Antibody mutants against a hemerythrin

A single tryptophan sits on a strand at this site, among loops and helices rich in aspartate, arginine and proline. The target is a hemerythrin from Alphaproteobacteria, possibly just one domain of it, and the binder is an antibody Fv. All structures and binding changes here are a computational model's predictions, not laboratory observations.

Target sequence: MNEQAIAPGERVVDVRIIDPGVRHTIIQQLFSHLRDGQTLQLVVDHNPRRLKLLLEAGSGGRFSWDDLESGPDVWRVRIGRGGRA

Starting antibody: VH: DVQLQESGPSLVKPSQTLSLTCSVTGDSIEFRSWSWIRKFPGNRLEYMGYVSDNGKTYYNPSLKSRISITRDTSKNQYYLDLNSVTTEDTATYYCANGGGWYWGQGTLVTVSA VL: DIVLTQSPATLSVTPGNSVSLSCRASQSVSNKLHWYQQKSHESPRLLIKYASNLLSGIPSRFSGSGSGTDFTLSINSVETEDFGMYFCQQVESSNKTFGGGTKLEIK

Computed backbone of the complex, before any changes:
Amino acid sequence: MNEQAIAPGERVVDVRIIDPGVRHTIIQQLFSHLRDGQTLQLVVDHNPRRLKLLLEAGSGGRFSWDDLESGPDVWRVRIGRGGRA
Amino acid sequence: DVQLQESGPSLVKPSQTLSLTCSVTGDSIEFRSWSWIRKFPGNRLEYMGYVSDNGKTYYNPSLKSRISITRDTSKNQYYLDLNSVTTEDTATYYCANGGGWYWGQGTLVTVSA
Amino acid sequence: DIVLTQSPATLSVTPGNSVSLSCRASQSVSNKLHWYQQKSHESPRLLIKYASNLLSGIPSRFSGSGSGTDFTLSINSVETEDFGMYFCQQVESSNKTFGGGTKLEIK
């Protein structure tokens, strides 16, 4: 879908090539640097439901999560940091 | 540490069903796709199929009428059933996650009268 | 099904020399090609994902290149621990087929 293309200024971060043991730290760092209204696309090789829960709990406010691809090989999600809670 | 271990019979007679279990420790099977792969004598690898994080399956067309892959998330196990085996099904069977990061040690299954 | 043809079937090399292993796909798989090593009595070990991405913990003498239908695994200055089987796997289709393998052996 055209709406699932890369948004202007959006980064696509593919962690499928990164050792699973270090992915968590990298993703949290990227998320912490998102500005209000900014999004990134995360590409992973496992269902990121636990990551979603972790980010929701730690956001202190609104974040957005849009599932663009839902397995079985690739999960792609658009993650954003909301303005105010 | 994610670990996979295959278990099941090492000898199966022709026309029977080959049934194997992959036991997974160190992570929940609920969040990944899980595959079966086999290695024939002569070192050829064959992708057999997978069961996904939501329970959907895919099977290699050459095996489709004979193969079933299932899972039990409460036991953290997934399974291979291969019906109507012949001596051509003699192979080492591996379980692996869909990304290829984790493999079991493999189990040799011989199909012989 | 996407067929992967690996060549040569056997490659004899003296340690210290460099080698290249070929994997050709019957149709384009873009960059969705992985390389595995399998030593005797061991399970396959993932070396490279998506044609060229060397995984953490794999020696830097390994590298991968190619896209589409032609892929190469290169080993610069082969060490004795590198002998064994090498397989390519495509993950473009749901039937994630493997190549026939290249046996790397001591000359």

Antibody residues are marked HC (heavy chain) or LC (light chain) and numbered sequentially along each chain; unmarked residues belong to the target. Each mutant is made from the running best and compared with it.

Mutant 1. What do HC D53Y and LC Y50K do? In CDR-H2, HC D53 hydrogen bonds to N47 and lies against W75; in CDR-L2, LC Y50 bonds to and rests on R16. Prediction: computed binding goes down sharply, and the starting design stays. No reliable pose emerges. The tyrosine may crowd N47, or the lysine may repel R16.

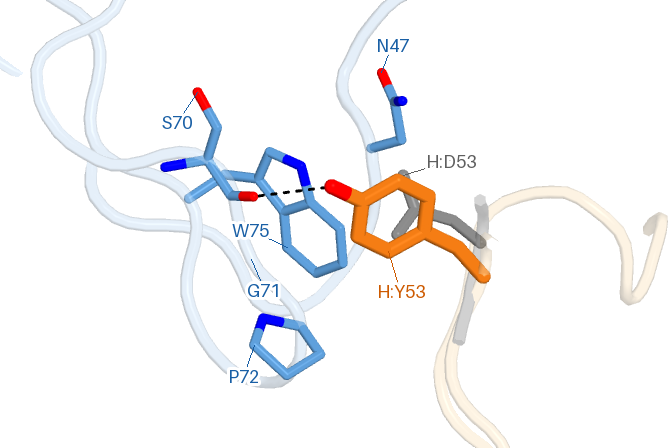
HC D53Y near N47, P72 and W75, with the old side chain gray, the new one orange and target residues blue. Only one of the repeated predictions is pictured each time, with dashes for its possible hydrogen bonds; the description keeps to bonds found in a majority of the models.

Mutant 2. What about HC F31Y with HC G99S? In CDR-H1, HC F31 shares a backbone hydrogen bond with N47 and contacts N47, R49 and R50; HC G99, in CDR-H3, grazes D45. Prediction: the modelled interaction gets stronger, and this becomes the running best. The tyrosine keeps all but the R49 contact, the serine settles against D45, and HC W101 gains a bond to the R16 backbone. A snugger CDR-H3 may contribute.

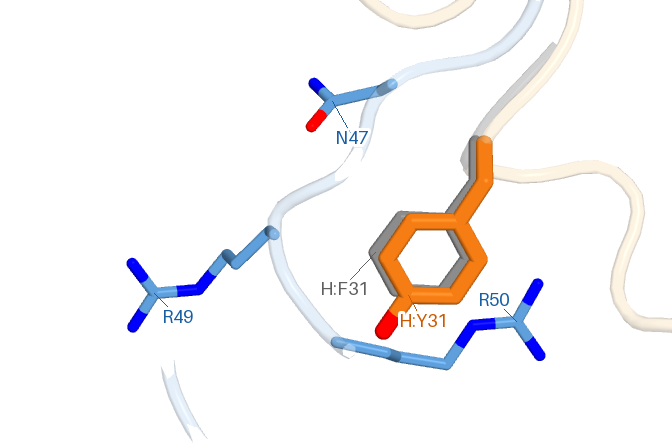
HC F31Y beside N47, R49 and R50.

Mutant 3. How does HC Y31F fare with LC S94G? HC Y31 rests on N47 and R50, while LC S94, in CDR-L3, has no lasting target contact. Prediction: computed binding goes down, so neither is kept. Phenylalanine regains R49 and the glycine stays clear of the target, which leaves the loss unexplained.

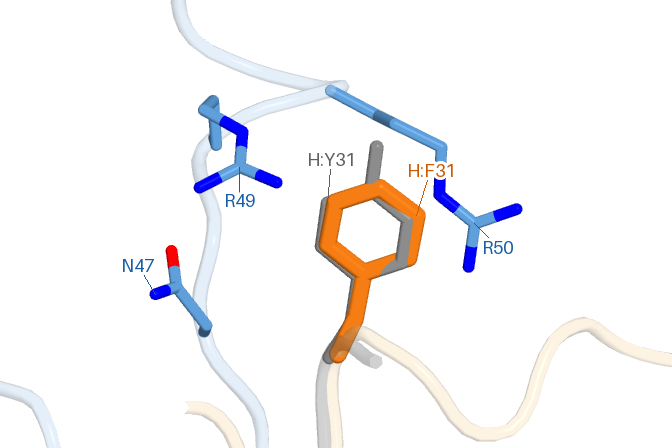
HC Y31F with N47, R49 and R50.

Mutant 4. What follows from HC D53V and LC S56T? The aspartate bonds to N47 beside W75, and the CDR-L2 serine only brushes D19. Prediction: the modelled interaction gets much weaker, and both are dropped. The model cannot place the antibody confidently. Valine's inability to hydrogen bond with N47 is a plausible cause.

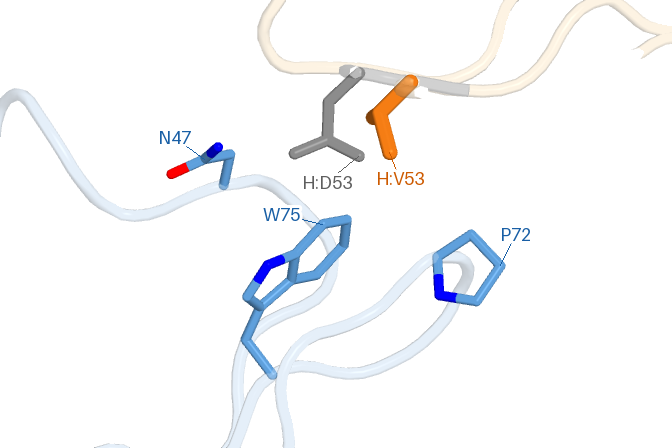
HC D53V near N47, P72 and W75.

Mutant 5. What do HC N54K and HC G98I bring? Neither original residue, in CDR-H2 and CDR-H3 respectively, touches the target consistently. Prediction: computed binding goes up greatly, making this the running best. The lysine bonds to the S70 backbone, the isoleucine lies against D73, and HC S99 and HC W101 form bonds to D45. The isoleucine may fill a gap and steady its loop, though the two mutations share the credit.

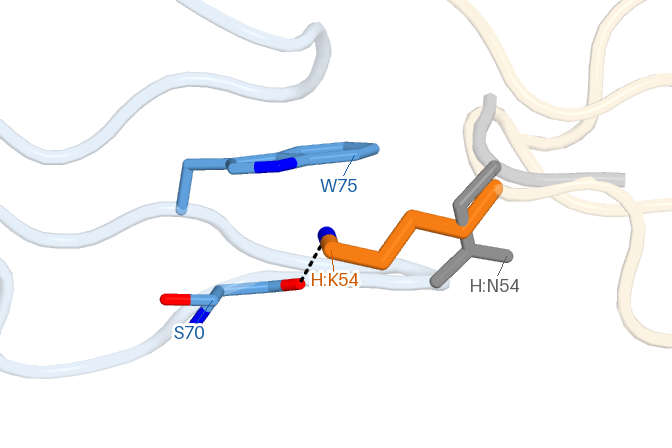
HC N54K near S70 and W75.

Mutant 6. What if HC Y31F and HC S99G restore two starting residues? The tyrosine contacts N47 and R50, and the serine bonds to D45. Prediction: the modelled interaction gets weaker; mutant 5 stays. Phenylalanine reaches R49 and LC K49 forms a salt bridge with D45, but the glycine hardly meets D45. Losing the serine's hydroxyl probably matters.

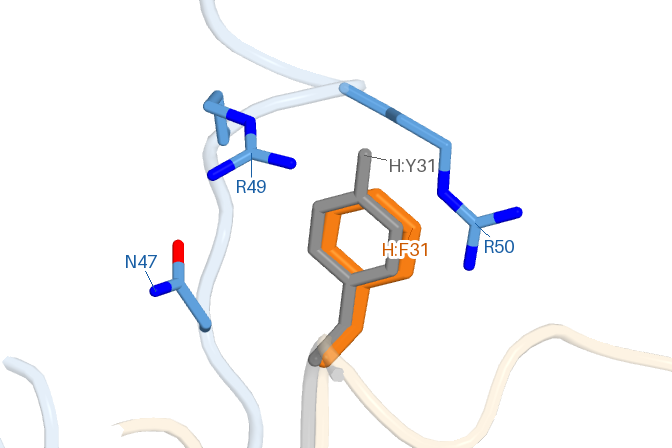
HC Y31F alongside N47, R49 and R50.

Mutant 7. How do HC Y31T and LC L55F compare? The tyrosine ring covers N47 and R50, and the CDR-L2 leucine touches I17. Prediction: computed binding goes down steeply, and neither is retained. Threonine keeps only the backbone bond, and phenylalanine leaves I17. HC W101 loses I17 and its R16 bond, and HC S99 its D45 bond. Both the missing ring and a disturbed CDR-H3 may count.

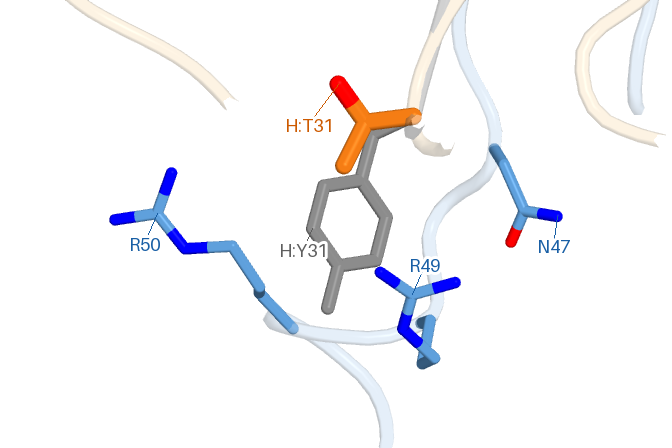
HC Y31T near N47, R49 and R50.

Mutant 8. What happens with HC Y31N and HC S33F? In CDR-H1, the tyrosine meets N47 and R50, and the serine bonds to the P72 backbone. Prediction: the modelled interaction gets far weaker, leaving mutant 5 in place. No trustworthy pose results. Asparagine offers less surface than a ring, and phenylalanine may be too bulky beside P72.

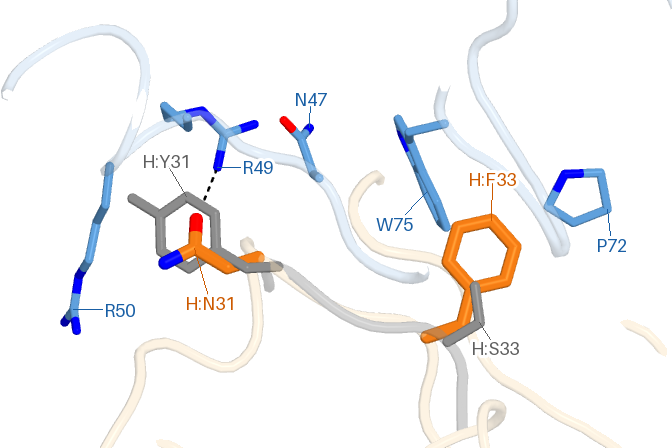
HC Y31N and HC S33F near N47, R49, R50, P72 and W75.

Mutant 9. What do HC S99V and LC Y50R change? The serine bonds to D45, the tyrosine to R16. Prediction: computed binding goes down a long way, so both are discarded. Valine touches D45 and D73 without hydrogen bonding. Arginine pairs with D14 but brings positive charge close to R16, and LC L55 loses I17. These costs apparently outweigh the gains, which include an LC K49 salt bridge to D45.

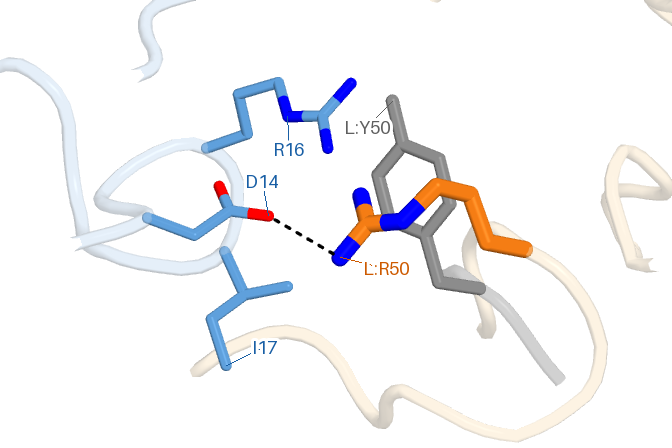
LC Y50R near D14, R16 and I17.

Mutant 10. What about HC Y31F with HC W101Y? HC Y31 contacts N47 and R50; the CDR-H3 tryptophan spans I17, I18, D19 and P20 and bonds to D45 and the R16 backbone. Prediction: the modelled interaction gets much weaker, and neither is kept. Phenylalanine adds R49, but HC Y101 retains only P20, while HC S99 loses D45 and HC Y102 loses P20. The smaller ring likely cannot bridge the two target loops.

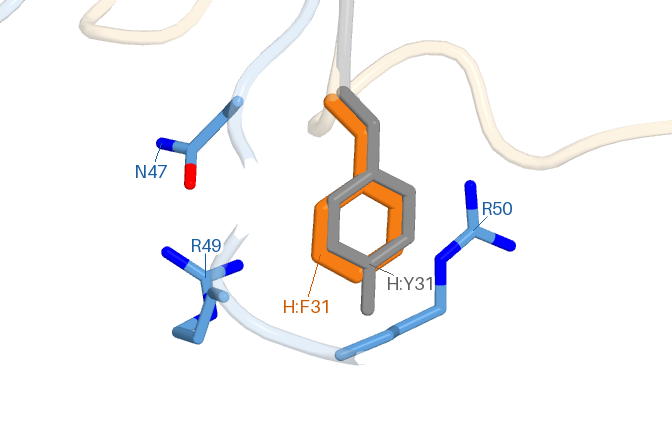
HC Y31F next to N47, R49 and R50.

Mutant 11. How does HC Y31F fare with HC K54E? The tyrosine lies on N47 and R50, and the lysine bonds to the S70 backbone. Prediction: computed binding stays about level, and mutant 5 remains the running best. Phenylalanine picks up R49; glutamate finds no stable partner. Unless the effects cancel, neither the tyrosine's hydroxyl nor the S70 bond seems essential.

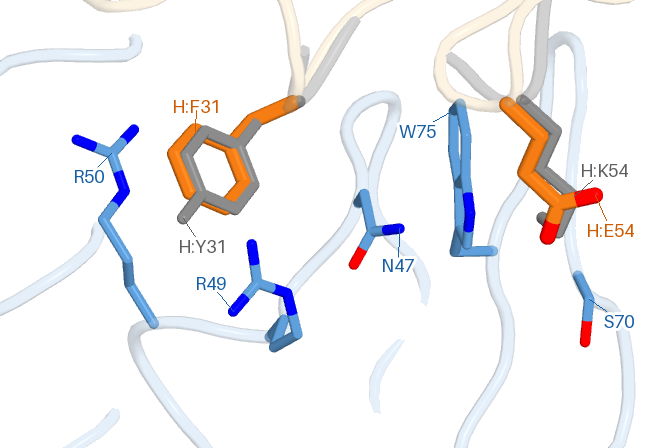
HC Y31F and HC K54E with N47, R49, R50, S70 and W75.

Mutant 12. What comes of HC Y50W and HC Y102P? These tyrosines, in CDR-H2 and CDR-H3, rest on P72 and P20 respectively. Prediction: computed binding goes down, and both are set aside. Tryptophan keeps P72, but proline loses P20, HC S99 leaves D45, and HC W101 loses its R16 bond. Proline may distort the loop.

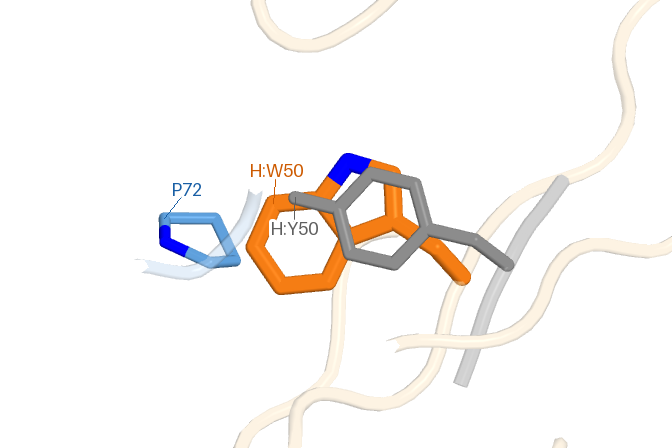
HC Y50W beside P72.

Mutant 13. What do HC Y31F and LC Y50L do together? The first tyrosine contacts N47 and R50; the second bonds to and lies along R16. Prediction: the modelled interaction gets weaker, so mutant 5 stays. Phenylalanine preserves the contacts, while leucine only skims D14, R16 and I17. Although LC K49 now touches R16, that arginine seems to prefer a polar aromatic partner.

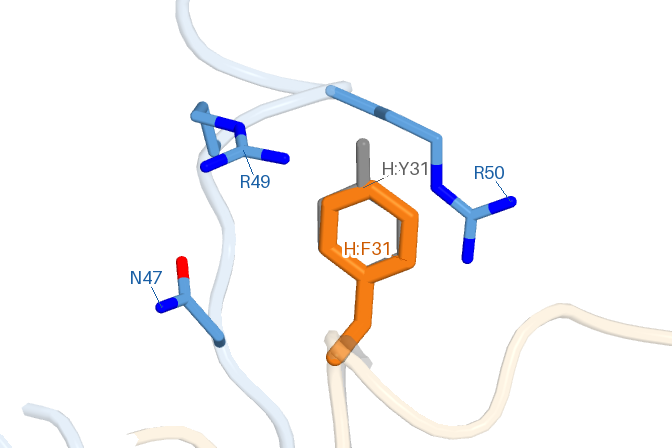
HC Y31F near N47, R49 and R50.

Mutant 14. How about HC R32Q and LC L55V? The CDR-H1 arginine sits near the like-charged R50, and the leucine meets I17. Prediction: computed binding goes down, and neither is carried forward. Glutamine rests on H46 and LC S56 bonds to the D19 backbone, but valine scarcely reaches I17 and HC S99 loses its D45 bond. Those losses may exceed any relief from repulsion.

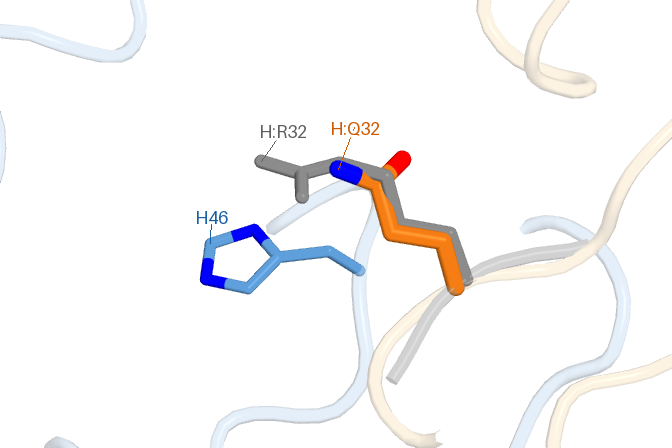
HC R32Q beside H46.

Mutant 15. What follows from HC I98W and HC S99R? The isoleucine contacts D73, and the serine bonds to D45. Prediction: the modelled interaction gets far weaker; both are dropped. The antibody's placement becomes uncertain. Arginine suits these aspartates in charge, but two large neighbouring side chains may not fit.

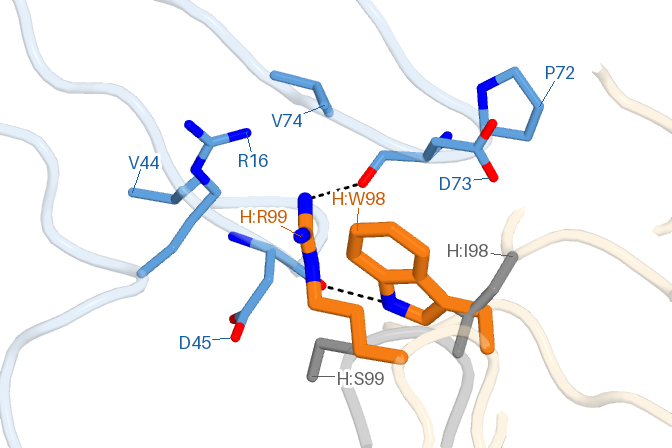
HC S99R and HC I98W near R16, D45, P72 and D73.

Mutant 16. What about HC Y31H with HC Y50W? HC Y31 covers N47 and R50, and HC Y50 touches P72. Prediction: computed binding goes down, and the running best is unchanged. Histidine keeps only the N47 backbone bond, while tryptophan still meets P72. The smaller, more polar ring may cover this patch poorly.

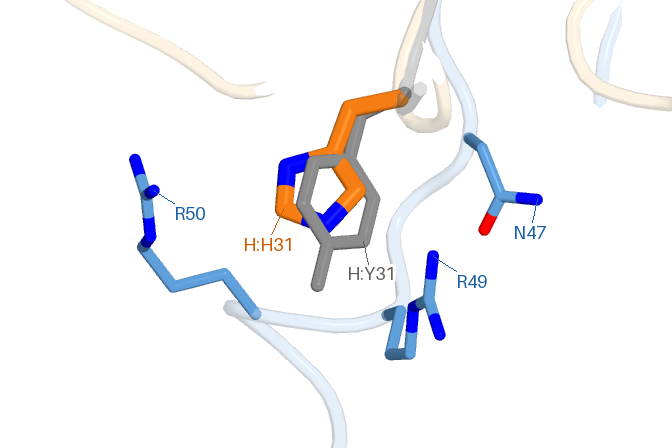
HC Y31H with N47, R49 and R50.

Mutant 17. How do HC Y31F and HC D53G fare? The tyrosine meets N47 and R50; the aspartate bonds to N47 and touches W75. Prediction: the modelled interaction gets much weaker, and neither is retained. Phenylalanine trades R50 for R49, glycine makes no lasting contact, and HC K54 loses its S70 bond. With mutants 1 and 4, this suggests the aspartate anchors CDR-H2.

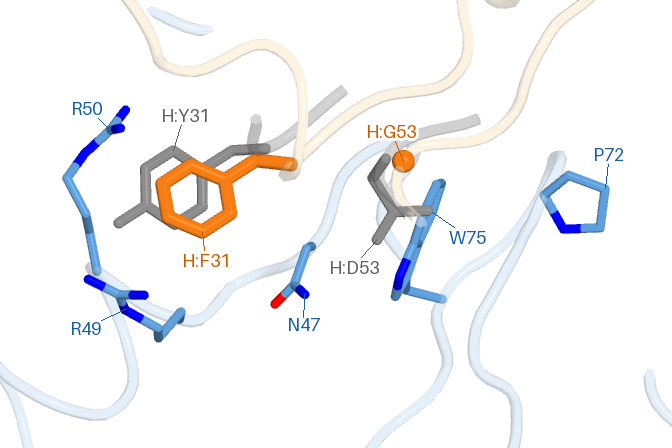
HC Y31F and HC D53G near N47, R49, R50, P72 and W75.

Mutant 18. What do HC I98W and HC Y102W do? The isoleucine lies on D73, the tyrosine on P20. Prediction: computed binding goes down sharply, so both are discarded. The tryptophans keep those contacts, but HC W101 loses its R16 bond and HC R32 approaches the like-charged R23. Extra bulk may shift the fit.

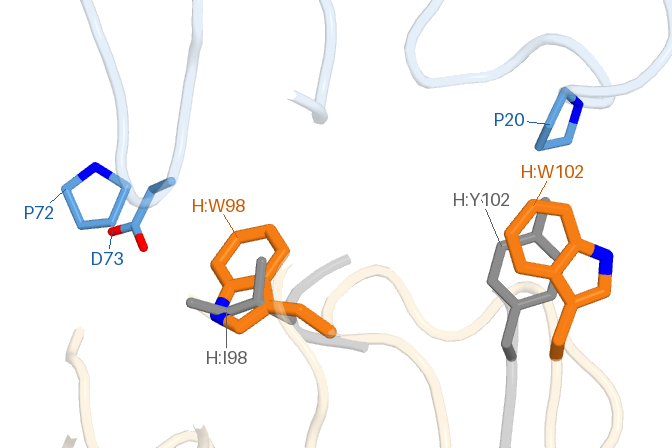
HC I98W and HC Y102W near P20, P72 and D73.

The overall best is mutant 5, carrying HC F31Y, HC N54K, HC G98I and HC G99S. Its interface is modelled with confidence, and its predicted binding is much stronger than the starting design's.

Final antibody: VH: DVQLQESGPSLVKPSQTLSLTCSVTGDSIEYRSWSWIRKFPGNRLEYMGYVSDKGKTYYNPSLKSRISITRDTSKNQYYLDLNSVTTEDTATYYCANISGWYWGQGTLVTVSA VL: DIVLTQSPATLSVTPGNSVSLSCRASQSVSNKLHWYQQKSHESPRLLIKYASNLLSGIPSRFSGSGSGTDFTLSINSVETEDFGMYFCQQVESSNKTFGGGTKLEIK

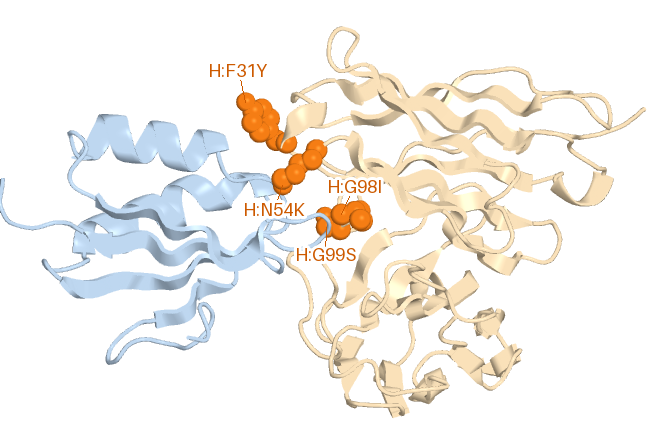
The final complex, with the target pale blue, the antibody pale orange and side chains that differ from the start as orange spheres.

What does this target want? Since mutations came in pairs, each preference is an inference. The predictions favor a CDR-H3 with tryptophan at HC 101 across I17 to P20, a small hydrogen-bonding serine at HC 99 for D45, isoleucine at HC 98 against D73, and tyrosine at HC 102 on P20. Around N47, they favor aspartate at HC 53 and tyrosine, or possibly phenylalanine, at HC 31. P72 suits serine at HC 33 and tyrosine at HC 50, while R16 and I17 suit LC Y50 and LC L55. HC 54 appears more tolerant. The salt bridges from HC D27 to R50 and LC K96 to D73 persist but are untested. The predictions argue against positive charge beside R16, smaller polar residues at HC 31, replacing HC D53 or HC W101, and adding bulk or proline to CDR-H3 once it fits.